The target was a DUF2507 domain-containing protein from Limosilactobacillus, possibly a single domain of it, with the sequence: MSQESYNRFINSKRGLASSTLRDVLLPALLGKETNGISYWIGKDIARQYPVASVDELITLTKQLGFGDLSLRKTGRNQKLYRLGGPVVNERLAIDHEKVSFDLEAGFLAMETEFRVGAAAEADIVDRRRSSIDIVVQHDPADADDSQAEIARFIHLQGDEPTSEKKSKKKLGKKKE

The starting design was a minibinder of 63 residues: SAEEYAEKVRILRVALRGIGEPEANRFLDENEDATPSEFIEALIPFYHEKAAREGKLRNRRRQ

Co-folded model of the target and the binder:
């Protein structure tokens, strides 16, 4: 199911990262509940696309249209991510103080939970001009039933670390 | 307007269905006949219940 859902999503024109949905429609319908519910929607998205590595997480985050993710620091029970790039820059330019990244936070928390096998939660800890920082913390003593789903990691299309660059360069060399 | 509100709710239903999460799909099925406002009124406690079940780690994060 999860792999089939990912394949269907990648072949669809309906991006879940739509600014109209996230920045206009959800606040209009949910009001003050928007950020909290967005966080849990992000976790639901992650449950459909569990990935086994940070490299795959970076790839998936871009494919879902959330932005350009990088891992800035790894601590004992935490990871500091930065989310940036054109998608994030455009959203921040609309309303730097009000656009929500709680959906992305929930997504990162749940994906981290799959990899570490323990409950994880995330917070936005910095809003820069063109990027945000999200910390994900986990508690190794708090095992989660979702660990049984770790074995169902999906395989990403074009998930090699240099897939865009590799396919372009490979095709050029091979076709000469 | 009421028509714009109903259309926004329809779009949200489609987006949630597109995620494919089984618990959310059951919620959508159970509320298939809900009016737009009834759907939102049911959706909020649905996610609050999920948050209550899964909020244990947030309470431990020393914030």
């Amino acid at each position: 199911m999860s792999q089939e859902s990912y394949n269907r999503f990648i072949n669809s024109k309906r991006g879940l990262a739509s600014s109209t949905l996230r920045d206009v429609l959800l606040p209009a319908l949910l009001g003050k509940e928007t950020n909290g519910i967005s966080y849990w929607i992000g976790k639901d998205i992650a449950r459909q696309y569990p990935v086994a590595s940070v490299d795959e997480l970076i790839t998936l985050t871009k494919q879902l249209g959330f932005g350009d993710l990088s891992l800035r620091k790894t601590g004992r029970n935490q990871k500091l991510y930065r989310l940036g790039g054109p998608v994030v820059n455009e959203r921040l330019a609309i309303d730097h103080e009000k656009v929500s990244f709680d959906l992305e936070a929930g997504f990162l928390a749940m994906e981290t939970e799959f990899r570490v096998g323990a409950a994880a939660e995330a917070d936005i800890v910095d809003r820069r001009r063109s990027s945000i920082d999200i910390v994900v913390q986990h508690d190794p003593a708090d095992a989660d039933d979702s660990q049984a789903e770790i074995a169902r990691f999906i395989h990403l299309q074009g998930d090699e670390p240099t897939s865009e660059k590799k396919s372009k360069k490979k095709l050029g060399k091979k076709k000469e | 307007s009421a028509e714009e509100y109903a259309e926004k709710v329809r779009i949200l239903r489609v987006a949630l269905r597109g995620i494919g999460e089984p618990e959310a799909n059951r919620f959508l099925d159970e509320n298939e006949d809900a009016t737009p406002s009834e759907f939102i009124e049911a959706l909020i406690p649905f996610y609050h219940e999920k948050a209550a079940r899964e909020g244990k780690l947030r309470n431990r994060r020393r914030q």

The site was largely helical. It comprised a hydrophobic patch formed by the target's L25, L26, L29 and L30, a neighbouring stretch bearing I37, W40 and I41, and a polar border of E33, D44, R47 and Q48. The binder lay across it with its first and third helices, ending in an arginine-rich tail. All structures and effects described here came from computation, with nothing measured in a laboratory. Each design was made from, and compared with, the best one so far, called the reference.

The mutation Y47E sharply decreased predicted affinity. In the binder's third helix, Y47 had rested against the target's I37, W40 and I41 and formed a hydrogen bond with D44. The variant could not be placed with confidence, but glutamate probably failed on two counts, removing a broad ring from a hydrophobic surface and bringing negative charge near an aspartate.

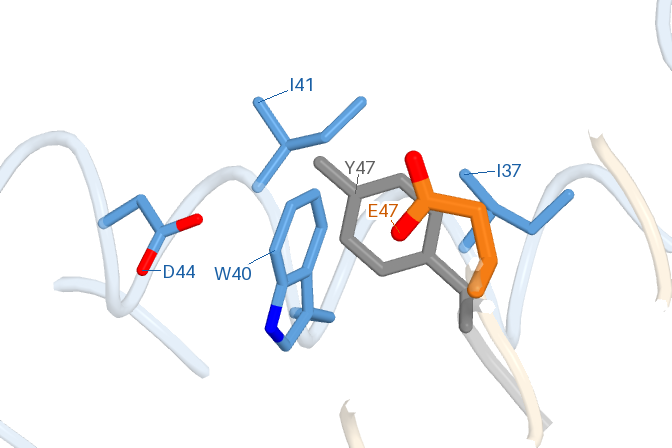
Y47E beside the target's I37, W40, I41 and D44, with the old side chain in gray, the new one in orange and target residues in blue. Dashes in these pictures mark polar contacts in a single prediction; the text goes by what most predictions agree on, which may be fewer bonds.

I40Y, in the same helix, was also expected to hurt binding severely. The isoleucine had sat against the target's L29 and L30, and no reliable complex emerged with tyrosine. A longer, rigid ring with a polar tip may not have fitted where a compact aliphatic side chain met two leucines.

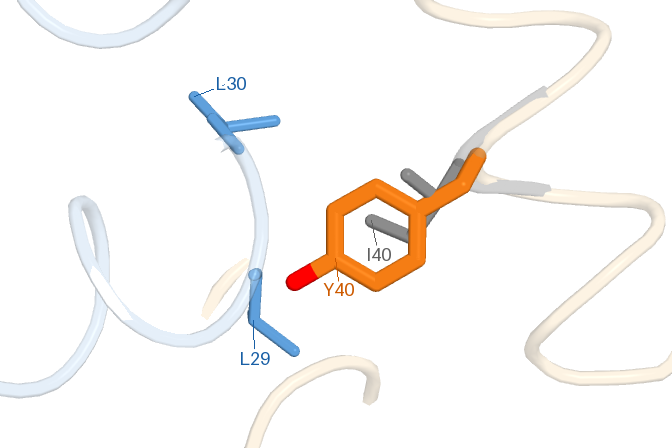
I40Y, overlaid on the reference pose, with the target's L29 and L30.

With V9F, predicted affinity decreased. V9 was one of several residues in the binder's first helix that surrounded the target's L29. The variant's placement was uncertain, but since phenylalanine is also hydrophobic, its bulk seemed the likelier problem.

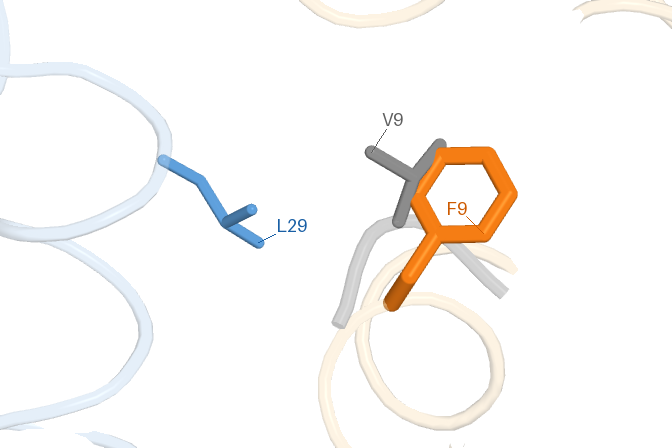
V9F and the target's L29.

The combination of G20H, A51Y and R61K was expected to hurt binding. The binder's G20, in the loop after the first helix, had only grazed the target's Q48; A51, in the third helix, had lain against W40; and R61, in the tail, had no consistent partner. Tyrosine may have crowded the tryptophan, or the loop may have needed glycine's flexibility. With no dependable pose and three changes at once, the cause remained open.

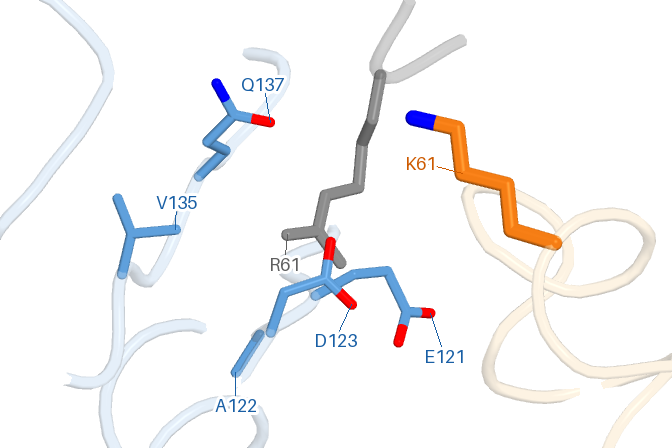
R61K, overlaid on the reference pose, with the target's E121, A122, D123, V135 and Q137.

P22K produced a large decrease in predicted affinity and left the binding mode unresolved. The proline had made only glancing contact with the target's Q48, too little to explain the result. It stood at the start of the binder's second helix, where its rigid backbone may have helped to shape the preceding turn.

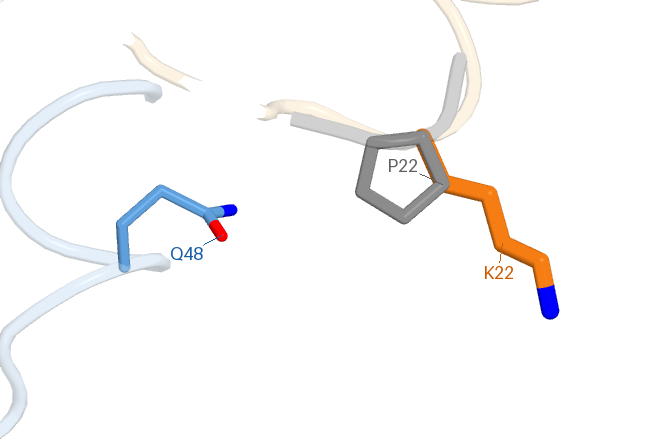
P22K, overlaid on the reference pose, near the target's Q48.

Predicted affinity fell steeply when Y5I, K56H and L57K were introduced together. In the binder's first helix, Y5 had covered part of the target's L29, whereas in the tail K56 had no lasting contact and L57 merely brushed D142. Loss of the aromatic ring was a plausible cause, although it was not tested alone and the new pose was unreliable.

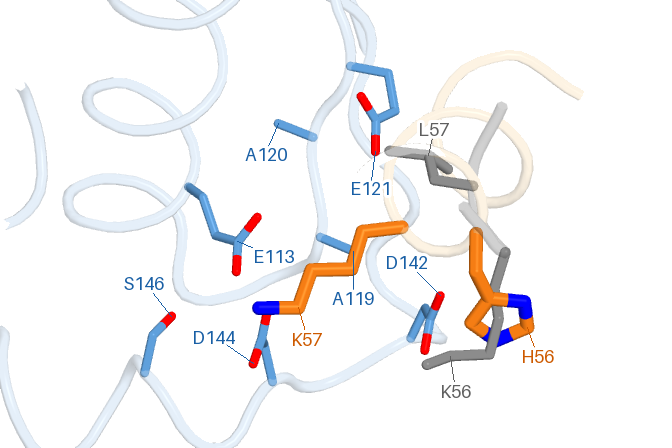
L57K and K56H, overlaid on the reference pose, near the target's E113, E121, D142 and D144.

A design carrying E54I, R58I and R60M was expected to bind much more weakly. E54, in the binder's third helix, had lain against the target's W40 and formed a salt bridge with R47. In the tail, R58 had paired with the target's E121, while R60 had no regular partner. No confident complex was obtained, but the hydrophobic replacements could sustain neither salt bridge, which may have contributed.

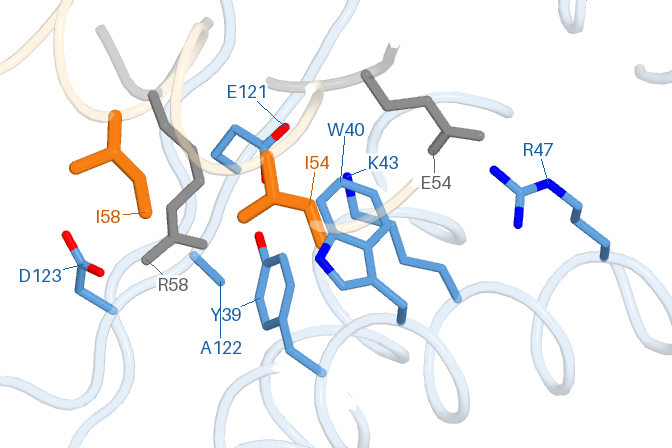
R58I and E54I, overlaid on the reference pose, with target residues including W40, R47 and E121.

A15R, E54L and Q63V together greatly decreased predicted affinity, again without a settled pose. A15, in the binder's first helix, had lightly touched the target's L16 and L21, an unpromising setting for a long, charged side chain, and the terminal Q63 had been free. As in the previous design, E54 lost the charge that paired with the target's R47. This suggested a role for that salt bridge, though neither design isolated it.

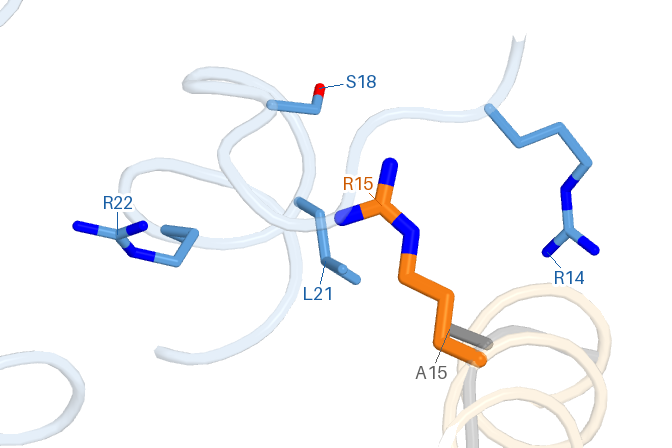
A15R, overlaid on the reference pose, with the target's R14, S18, L21 and R22.

The set E21D, Y47F and R60M was expected to hurt binding. The binder's loop residue E21 had rested against the target's D44 and Q48, and aspartate kept its charge while shortening its reach. Phenylalanine preserved the ring of Y47 but lacked the hydroxyl that bonded to the target's D44, and R60 had no stable contact to lose. The variant's pose was too uncertain to distinguish among these changes.

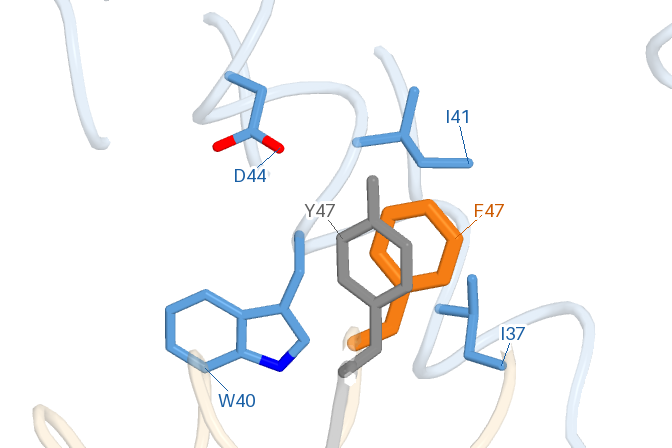
Y47F, overlaid on the reference pose, with the target's I37, W40, I41 and D44.

K50R, L57W and R62L together greatly increased predicted affinity, and this design became the reference. In the binder's third helix, K50 had formed a salt bridge with the target's D44 while lying close to the like-charged R47. Arginine retained both relationships and also packed against W40, as its flat guanidinium group is well suited to do. Neither W57 nor L62 held a consistent contact in the tail, making R50 the most plausible contributor, though it was never tested alone.

The binder also shifted on the target. Its Y47 lost the hydrogen bond to D44, its R58 lost the salt bridge to E121, and its E54 came near the like-charged E149. The two lost bonds thus appeared dispensable in this pose.

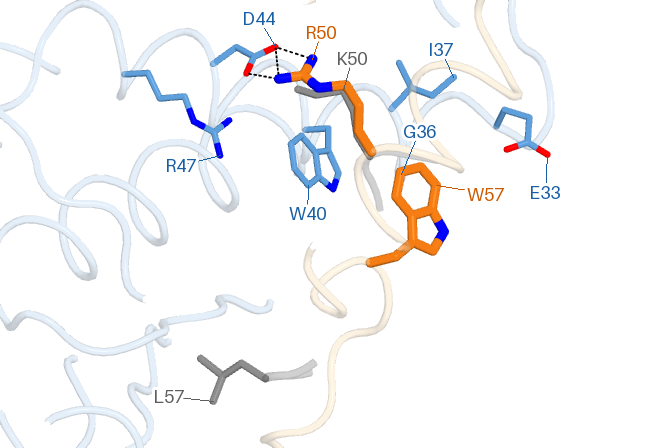
L57W and K50R, with the old binder overlaid on the new pose, and target residues including W40, D44 and R47.

Against the new reference, I11T was expected to hurt binding substantially. Both side chains at this first-helix position touched the target's L25, but threonine offered less hydrophobic surface and placed a hydroxyl beside the leucine. That poorer match apparently outweighed the return of the hydrogen bond between the binder's Y47 and the target's D44, and the separation of the binder's E54 from E149.

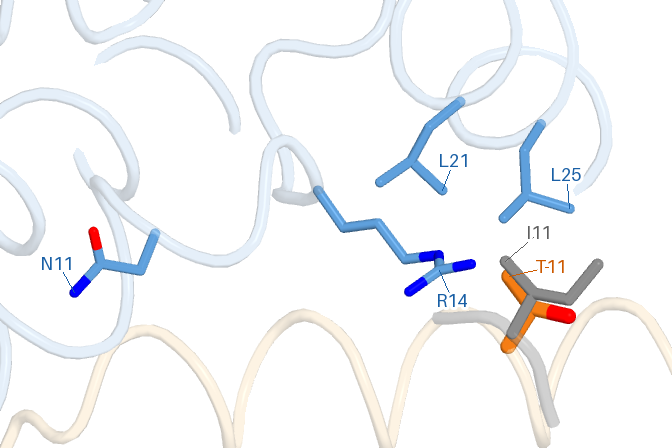
I11T with the target's N11, R14, L21 and L25.

R17E lowered predicted affinity sharply, and the variant had no trustworthy pose. The contacts did not explain this, since R17, in the binder's first helix, had no persistent partner on the target. Reversing its charge may have disturbed the binder's own fold or made it less compatible with nearby acidic target residues.

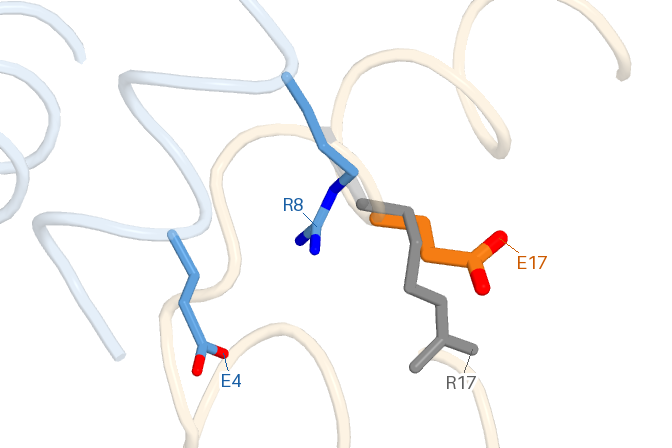
R17E with the target's E4 and R8.

With A24T, predicted affinity increased, and the mutation was carried into the reference. The alanine, in the binder's second helix, had made no regular contact, whereas threonine just reached the target's D44. Elsewhere, the binder's E54 moved away from the like-charged E149, and its I44 lost contact with the target's I37. So light a new contact was not a full explanation, and a small adjustment of the fit may have mattered as much.

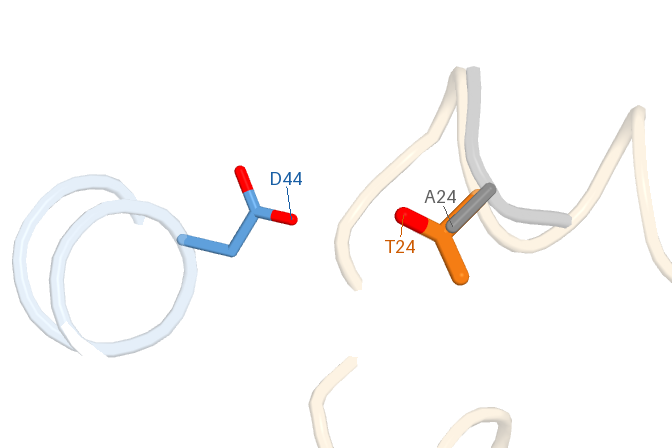
A24T and the target's D44.

E7A left predicted affinity essentially unchanged and was not retained. Neither side chain at this first-helix position engaged the target consistently. In the tail, R58 gained a backbone hydrogen bond to the target's K43 and a salt bridge to E113, and R60 settled against E121. That these brought no benefit suggested that such tail contacts counted for little.

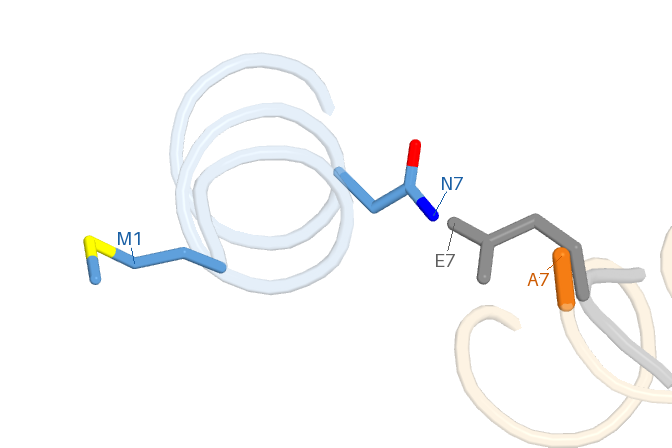
E7A with the target's M1 and N7.

Predicted affinity decreased greatly with L12I. The leucine, in the binder's first helix, had fitted against the target's L26 and L29, and its isomer yielded no dependable complex. Isoleucine is equally large and hydrophobic but branches closer to the backbone, so the exact shape of this side chain seemed to matter.

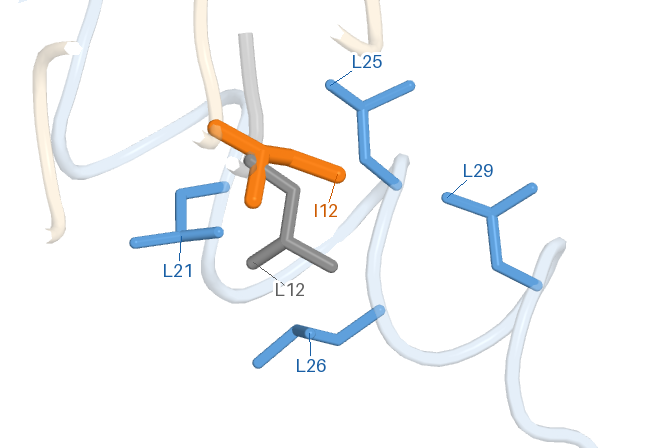
L12I among the target's L21, L25, L26 and L29.

Combining I40V, Y47L and R61Q was expected to weaken binding drastically. Valine shortened the binder side chain that met the target's L29 and L30, and leucine replaced the ring spanning I37, W40 and I41. Glutamine removed the charge of R61, which in the current reference lay against the target's Y39 and D102 and formed a salt bridge with the latter. The variant could not be positioned reliably and no single mutation could be blamed, although the result agreed with the earlier predicted losses at positions 40 and 47.

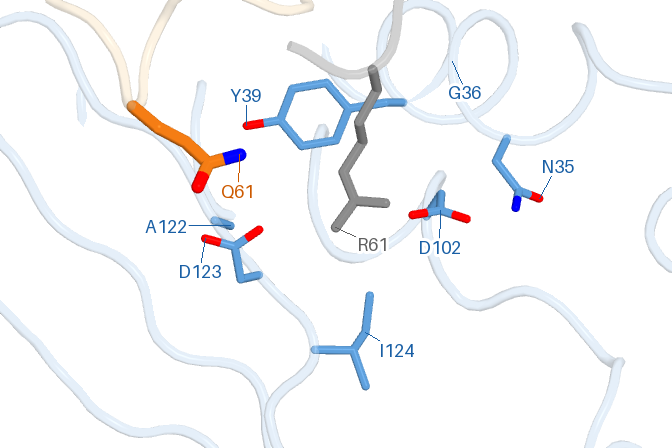
R61Q, overlaid on the reference pose, with target residues including Y39 and D102.

E21S decreased predicted affinity. The binder's glutamate had pressed against the target's D44 despite their shared charge, whereas serine only skimmed D44 and Q48. The binder's K56 gained a salt bridge to the target's D144, evidently without compensating. The longer side chain's packing, or its support of the loop, may have been worth more than relief of the repulsion.

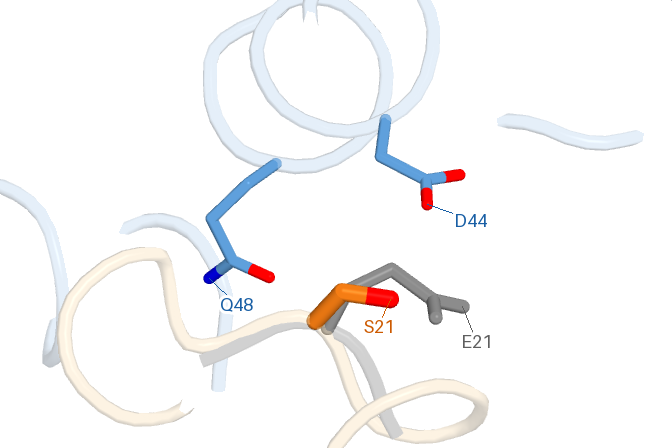
E21S with the target's D44 and Q48.

The best design overall carried A24T, K50R, L57W and R62L. It had a confidently modelled interface and a much higher predicted affinity than the starting design, and its sequence was: SAEEYAEKVRILRVALRGIGEPETNRFLDENEDATPSEFIEALIPFYHERAAREGKWRNRRLQ

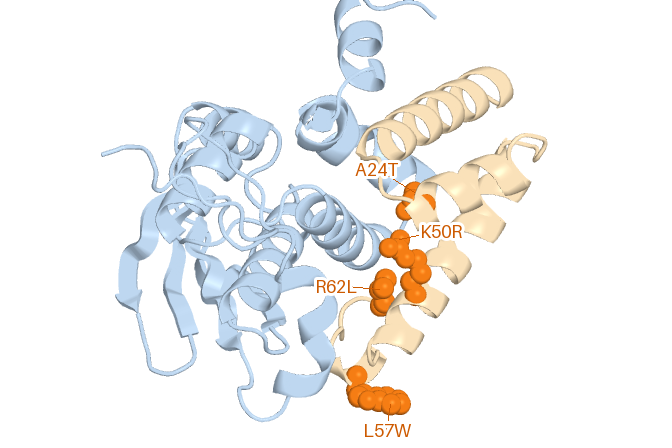
The whole final complex, with the target in pale blue, the binder in pale orange and the side chains that differ from the start as orange spheres.

Taken together, the predictions favored a closely fitted hydrophobic core. The target's L25, L26, L29 and L30 were covered by the binder's Y5, K8, V9, I11, L12 and I40, with valine preferred at 9, isoleucine at 11 and 40, and leucine at 12. The binder's A15, L16 and I19 extended this surface over the target's L16, I41 and I45. Around the target's W40, the best arrangement had tyrosine at binder position 47, alanine at 51, arginine at 50 paired with D44, and glutamate at 54 paired with R47, though only position 47 was tested alone. At the edges, the binder's H48 bonded to the target's E33 and its R61 to D102.

The predictions also favored arginine at binder position 17, glutamate at 21, proline at 22 and threonine at 24, even though these made little direct contact or, for E21, faced a like charge. They argued against larger rings at 9 and 40, altered branching at 12, polar or charged replacements at 11 and 47, and reliance on extra salt bridges from the tail.